Scientist: The target is the phage gp6-like head-tail connector protein from Albimonas.

Target sequence: MITELEPAAVAPVDLDAFAAHLRVATGFAGAPDEAALIERCARAAGAGIEGLVGKRLIRRRFKWTVSRWRDPARVAIPLAPVAQVNAVTVIDAEGVWQSVDSDRWVLIPDGFRPVLAGRGGRLLPGIPADGVAEVEVVAGHGDAPEDIPEELRQAVMLLGAQYYEQRHAAAEGLDELPFGVRDLVARHRELRL

Starting minibinder: SGLTRAEFRKGARAIFRGFILMLIEEGFTEKQLRKVEASVKKHKSPLTHEVFKEVLDEVLAEQ

Structure prediction before any mutation:
């Protein structure tokens, strides 16, 4: 189970550039009094792209909750890219928790399949019966839109424009939503994992 | 590298989830979200509507 511990500090695209893109790309104007909507569209499109490609864009903290290590020597972290692991905590069936000393585990970085491993060839600490481990992870490409691969930023811009147009169409009660899911997916299939 | 039905559904679910959560943040009610679903049903393929409805039902259950 993955839990986002904090929202991204910034939108995954430059909001002024996104607003300019909206004025050109949609049938609706990106007016200054829509700044909150424009940011929500960018952030929602960022989340959509993250779900589509299985990566995180803006760097932030996540909690990974797991009931069993598949391989207690080395486990794949289901988040990428991982900048660091902040903590490993084990929690028993009664909810009693203990922090695992950082000399017991290590991050093996990888852009697609980062690994949490037992340090020095040892096993990761055992998870108590009916308990869990919680791993706090910092994941994402970086702190600013410029750190995100250009292809993914462009995908956010395009999806965000579609979200903006569809939101306005929905609010106006239009008969047709310009929602081209197949087209969006086709444009992004070259962003292979 | 072509999309299977399963790959299409996975990608579409992520995209629809992002959109639906944004509409909820914008203050859309369940009734308004069901109107959006009805528009998807009217204008999009049966598969597209099926996936949209599934995600909408899941998101509303989480609220």
């Amino acid at each position: 189970m993955i839990t986002e511990l904090e929202p991204a500090a910034v939108a995954p695209v430059d909001l002024d550039a996104f607003a300019a893109h909206l004025r050109v790309a949609t049938g609706f104007a990106g007016a200054p009094d829509e700044a909150a909507l424009i940011e929500r569209c960018a952030r929602a499109a960022g989340a959509g792209i993250e779900g589509l490609v299985g990566k995180r864009l803006i760097r932030r903290r996540f909690k990974w909750t797991v009931s069993r290590w598949r391989d207690p020597a080395r486990v794949a972290i289901p988040l990428a890219p991982v900048a660091q692991v902040n903590a490993v905590t084990v929690i028993d069936a009664e909810g009693v928790w203990q922090s695992v000393d950082s000399d017991r585990w290590v991050l093996i970085p990888d852009g697609f399949r980062p690994v949490l491993a037992g340090r020095g060839g040892r096993l990761l600490p055992g998870i108590p019966a009916d308990g869990v481990a919680e791993v706090e992870v910092v994941a994402g490409h970086g702190d600013a839109p410029e750190d995100i691969p250009e292809e993914l930023r462009q995908a956010v811009m395009l999806l965000g424009a579609q979200y903006y147009e569809q939101r306005h169409a929905a609010a106006e009660g239009l008969d047709e939503l310009p929602f081209g899911v197949r087209d969006l997916v086709a444009r992004h299939r070259e962003l292979r994992l | 590298s072509g999309l299977t039905r399963a790959e299409f559904r996975k990608g579409a679910r992520a995209i629809f989830r992002g959109f639906i959560l944004m509409l909820i943040e914008e203050g859309f009610t369940e009734k308004q979200l069901r109107k959006v679903e009805a528009s998807v049903k009217k204008h999009k393929s049966p598969l597209t509507h099926e996936v949209f409805k599934e995600v909408l039902d899941e998101v509303l259950a989480e609220q």

All structures and binding effects here are computed and have not been tested experimentally.

What does F16→Y do in the binder's first helix?

Colleague: F16 has no steady contact with the target. Even so, the replacement is predicted to be highly damaging, and no reliable pose emerges. The contacts don't explain why one added hydroxyl matters so much.

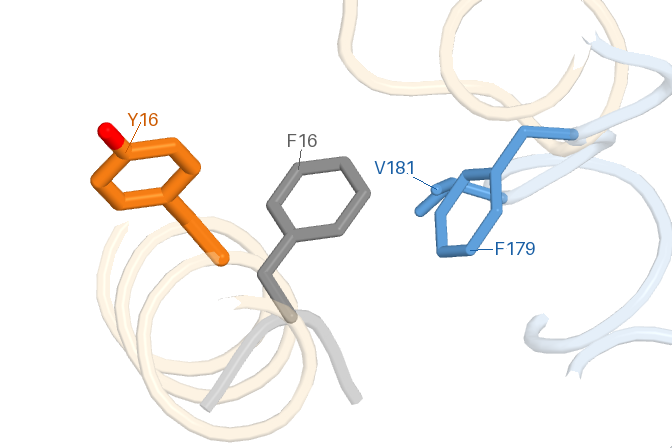
F16→Y is overlaid on the earlier pose, with the old side chain gray, the new one orange and target residues F179 and V181 blue. Each close-up shows one of several predicted models, with close polar atoms joined by dashes; the text follows the consensus of the predictions, so the two can differ.

Scientist: What about I15→T, in the same helix?

Colleague: I15 rests against the target's L159, and its backbone hydrogen-bonds to the target's Y163. Predicted binding is much weaker with threonine, and the binder's placement becomes uncertain. A smaller, polar side chain probably covers this hydrophobic surface poorly.

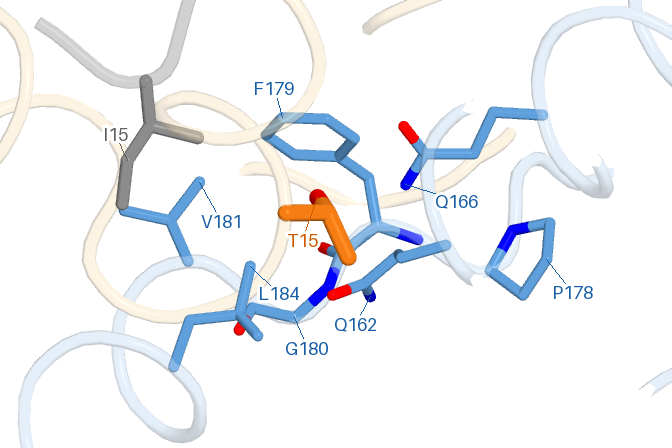
I15→T is overlaid on the earlier pose near target residues F179, V181 and L184.

Scientist: And F19→W, one turn along?

Colleague: F19 lies against the target's Y163, Q166 and R167. The tryptophan design underperforms badly in silico, with no dependable pose. Its double ring may not fit a space that suits a single ring.

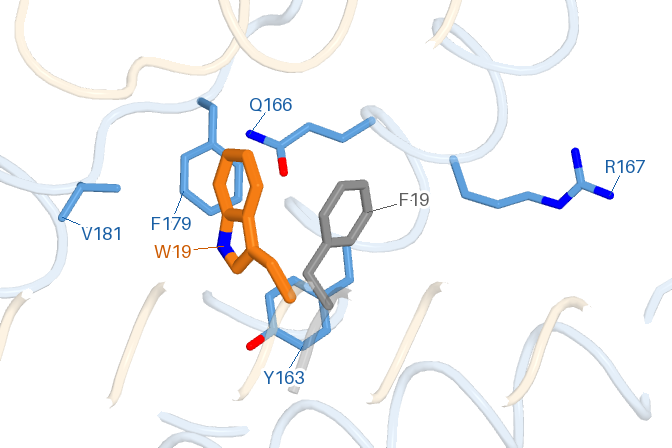
F19→W is overlaid on the earlier pose near target residues Y163, Q166 and R167.

Scientist: How does F8→Y fare, early in that helix?

Colleague: F8 only grazes the target's R182. This design is a far poorer predicted binder and has no clear docking position. So light a contact does not account for the loss.

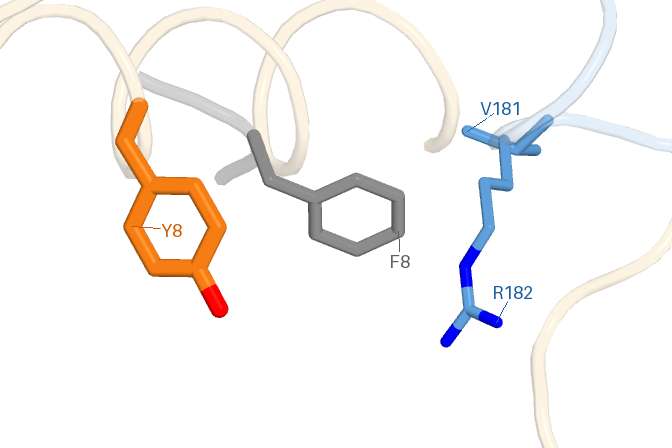
F8→Y is overlaid on the earlier pose near target residues V181 and R182.

Scientist: What happens with F16→L?

Colleague: The starting phenylalanine, again, has no consistent target partner. Leucine is predicted to be very damaging and leaves the pose unresolved. Since tyrosine also fares badly, both ring shape and a nonpolar tip may matter, perhaps for the binder's own packing.

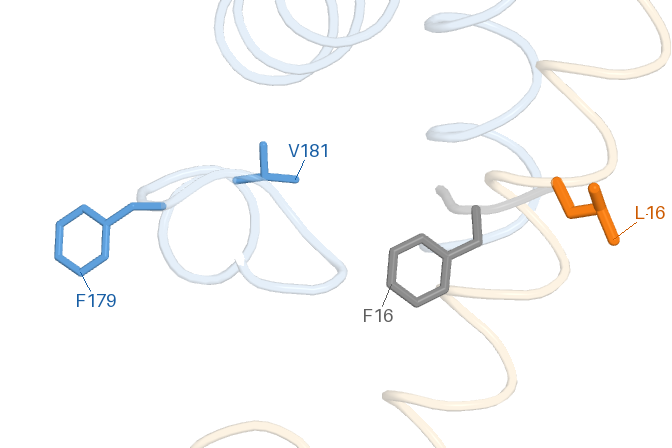
F16→L is shown with target residues F179 and V181.

Scientist: What comes of G18→L, also in the first helix?

Colleague: G18 just brushes the target's A44 and Y163. With leucine, predicted binding weakens sharply, and no convincing complex forms. Glycine can let helices approach closely, so leucine may need more room than is available.

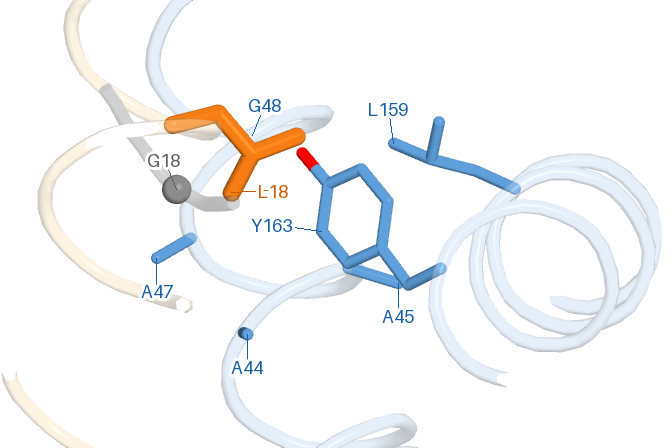
G18→L is overlaid on the earlier pose near target residues A44, A47 and Y163.

Scientist: And F28→V, in the loop after that helix?

Colleague: F28 sits against the target's R167 and A170. The valine design underperforms by a wide margin in silico and cannot be placed with confidence. Valine is probably too short to cover the same surface.

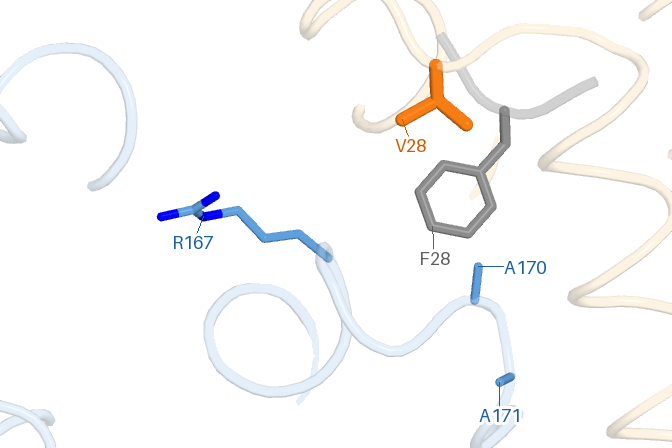
F28→V is shown with target residues R167, A170 and A171.

Scientist: What does F19→K do?

Colleague: It removes the ring that meets the target's Y163, Q166 and R167. The result is a much poorer predicted binder without a settled pose. Lysine would bring positive charge near R167, and together with the tryptophan result, this suggests a need for a nonpolar side chain of about phenylalanine's size.

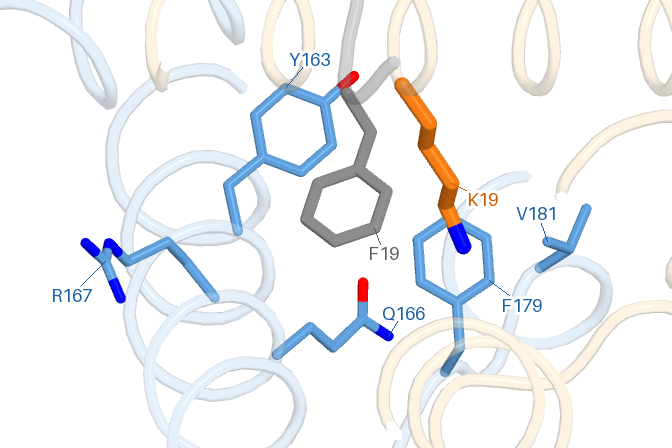
F19→K is overlaid on the earlier pose near target residues Y163, Q166 and R167.

Scientist: How about G18→P?

Colleague: This is the glycine in faint contact with the target's A44 and Y163. Proline is predicted to be strongly advantageous, making this the best design so far. P18 nestles against the target's A44 and A47, while binder E25 loses contact with target R40, and binder E26 with target L37. Proline often disrupts helices, but its compact ring may fill a shallow gap that cannot hold leucine.

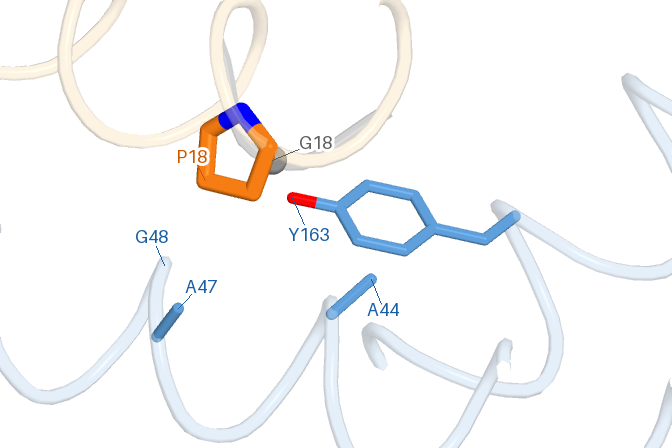
G18→P is shown with target residues A44, A47, G48 and Y163.

Scientist: Starting from that design, what does P18→I do?

Colleague: It replaces the ring lying on the target's A44 and A47. Predicted binding is far weaker, with no trustworthy pose. As with leucine, being hydrophobic is not enough; the site seems to favor proline's compactness or its effect on the backbone.

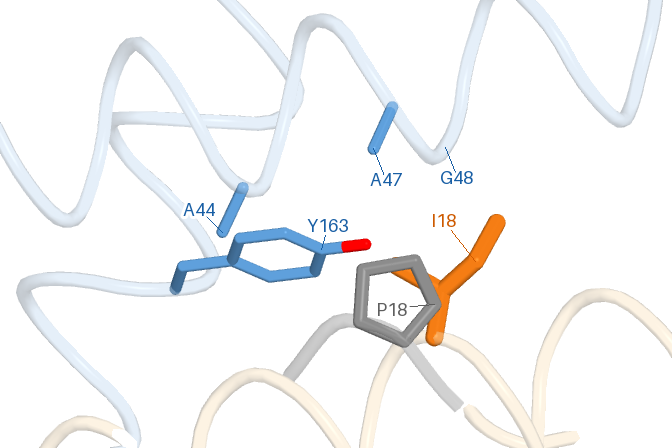
P18→I is overlaid on the earlier pose near target residues A44 and A47.

Scientist: And E26→Q, at the end of the first helix?

Colleague: E26 leans on the target's R40 and forms salt bridges with both R40 and R167. Glutamine is predicted to be severely damaging, and the docking becomes uncertain. It has nearly the same shape but is neutral, so the negative charge is probably what these arginines need.

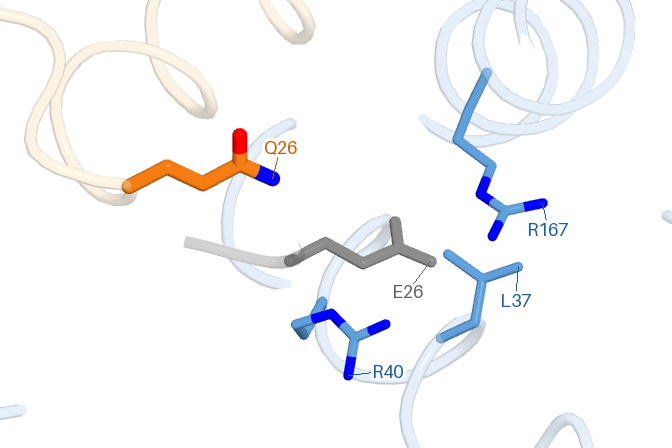
E26→Q is overlaid on the earlier pose near target residues L37, R40 and R167.

Scientist: What about L23→Q, a turn earlier?

Colleague: L23 presses against the target's R167. This design falls far short of the best design so far in silico and lacks a reliable pose. Arginine has a hydrocarbon stem as well as a charged tip, and leucine probably suits that stem better than a polar amide does.

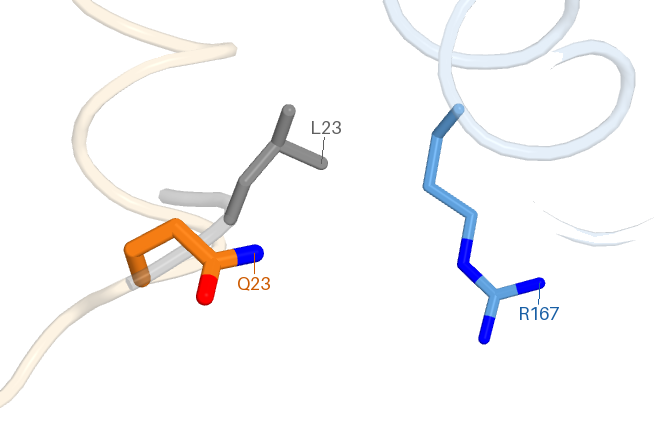
L23→Q is overlaid on the earlier pose near target residue R167.

Scientist: How does V36→I fare, in the binder's second helix?

Colleague: V36 makes only marginal contact with the target's A170. The isoleucine design is a better predicted binder and becomes the best design so far, keeping P18. I36 rests on the target's A170 and L177, and the pose shifts. Binder L3 now meets target V185 and A186, binder E7 forms a salt bridge with target R189, and binder I15 leaves target L159. The extra carbon probably improves hydrophobic packing, though the distant contacts may contribute too.

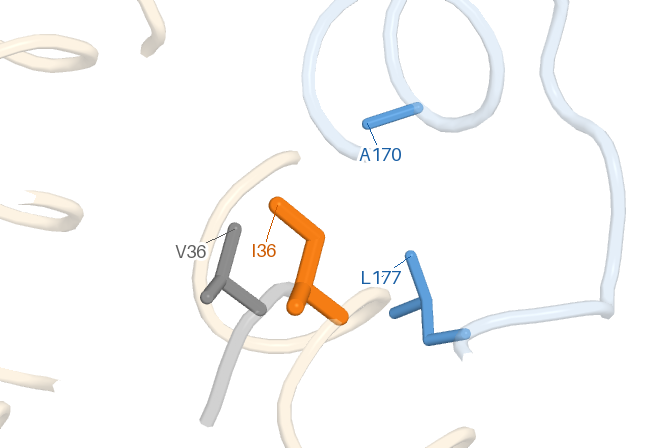
V36→I is shown with target residues A170 and L177.

Scientist: With P18 and I36 in place, what does F19→W do?

Colleague: F19 now touches the target's F179 as well as Y163, Q166 and R167. Predicted binding is again much weaker, and the pose is poorly defined. The shift apparently leaves the site no more welcoming to a larger ring.

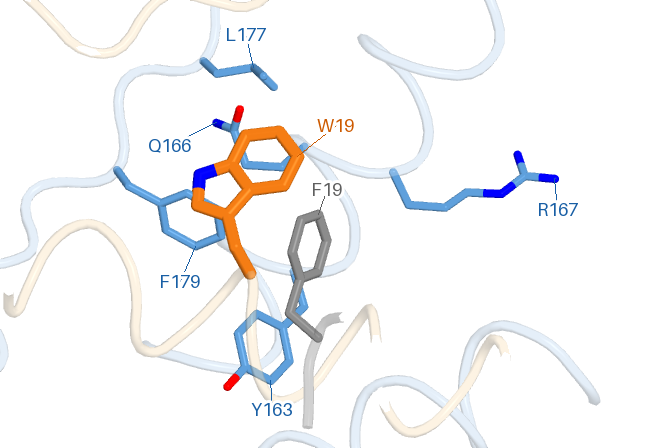
F19→W is overlaid on the earlier pose near target residues Y163, Q166, R167 and F179.

Scientist: And P18→R?

Colleague: P18 still sits on the target's A44 and A47. The arginine design underperforms heavily in silico, with no credible placement. A long, charged side chain probably fits poorly against these small nonpolar residues, consistent with the crowding suspected for leucine and isoleucine.

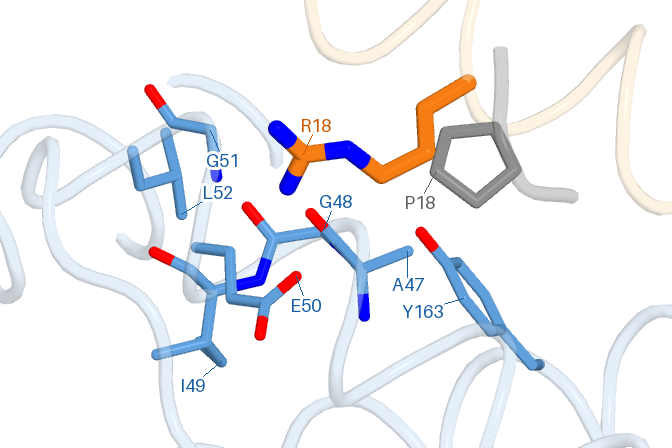
P18→R is overlaid on the earlier pose near target residues A47, G48 and Y163.

Scientist: Which design is best overall?

Colleague: The one combining G18→P and V36→I. It is a far better predicted binder than the start, and its interface is modeled with confidence.

Final sequence: SGLTRAEFRKGARAIFRPFILMLIEEGFTEKQLRKIEASVKKHKSPLTHEVFKEVLDEVLAEQ

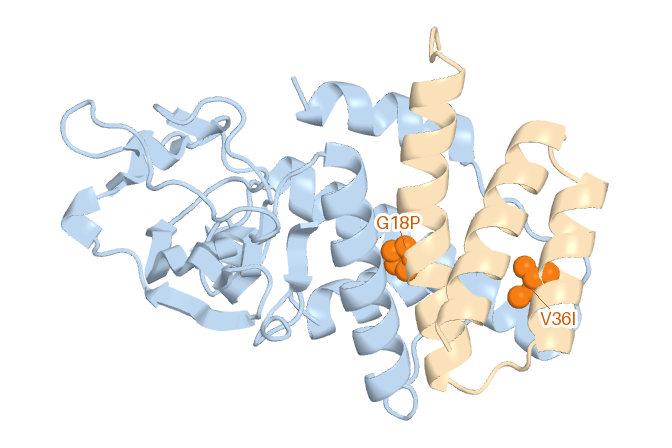
The final complex shows the target in pale blue and the binder in pale orange, with the changed side chains as orange spheres.

Scientist: So what does this target want from a binder?

Colleague: The predictions favor a largely nonpolar face on the first helix. That means a compact proline at 18 against target A44 and A47, and a hydrophobic I15 against target L52, F179 and L184. Phenylalanine is preferred at 8, 16 and 19; in the final pose, F8 meets target V181 and R182, F16 meets F179 and V181, and F19 lies among Y163, Q166, R167 and F179.

Around target R167, the predictions favor leucine at 23, an aromatic ring at 28 and a negative charge at 26, which also pairs with target R40. On the second helix, isoleucine at 36 reaches target A170 and L177. Binder M22 adds packing, and E7 and K42 form salt bridges with target R189 and D175, respectively, though these positions are not varied here.

The predictions argue against long or branched side chains at 18, tryptophan or lysine at 19, and polar replacements at 15 or 23. They also disfavor tyrosine at 8 or 16, smaller side chains at 16 or 28, and losing the charge at 26.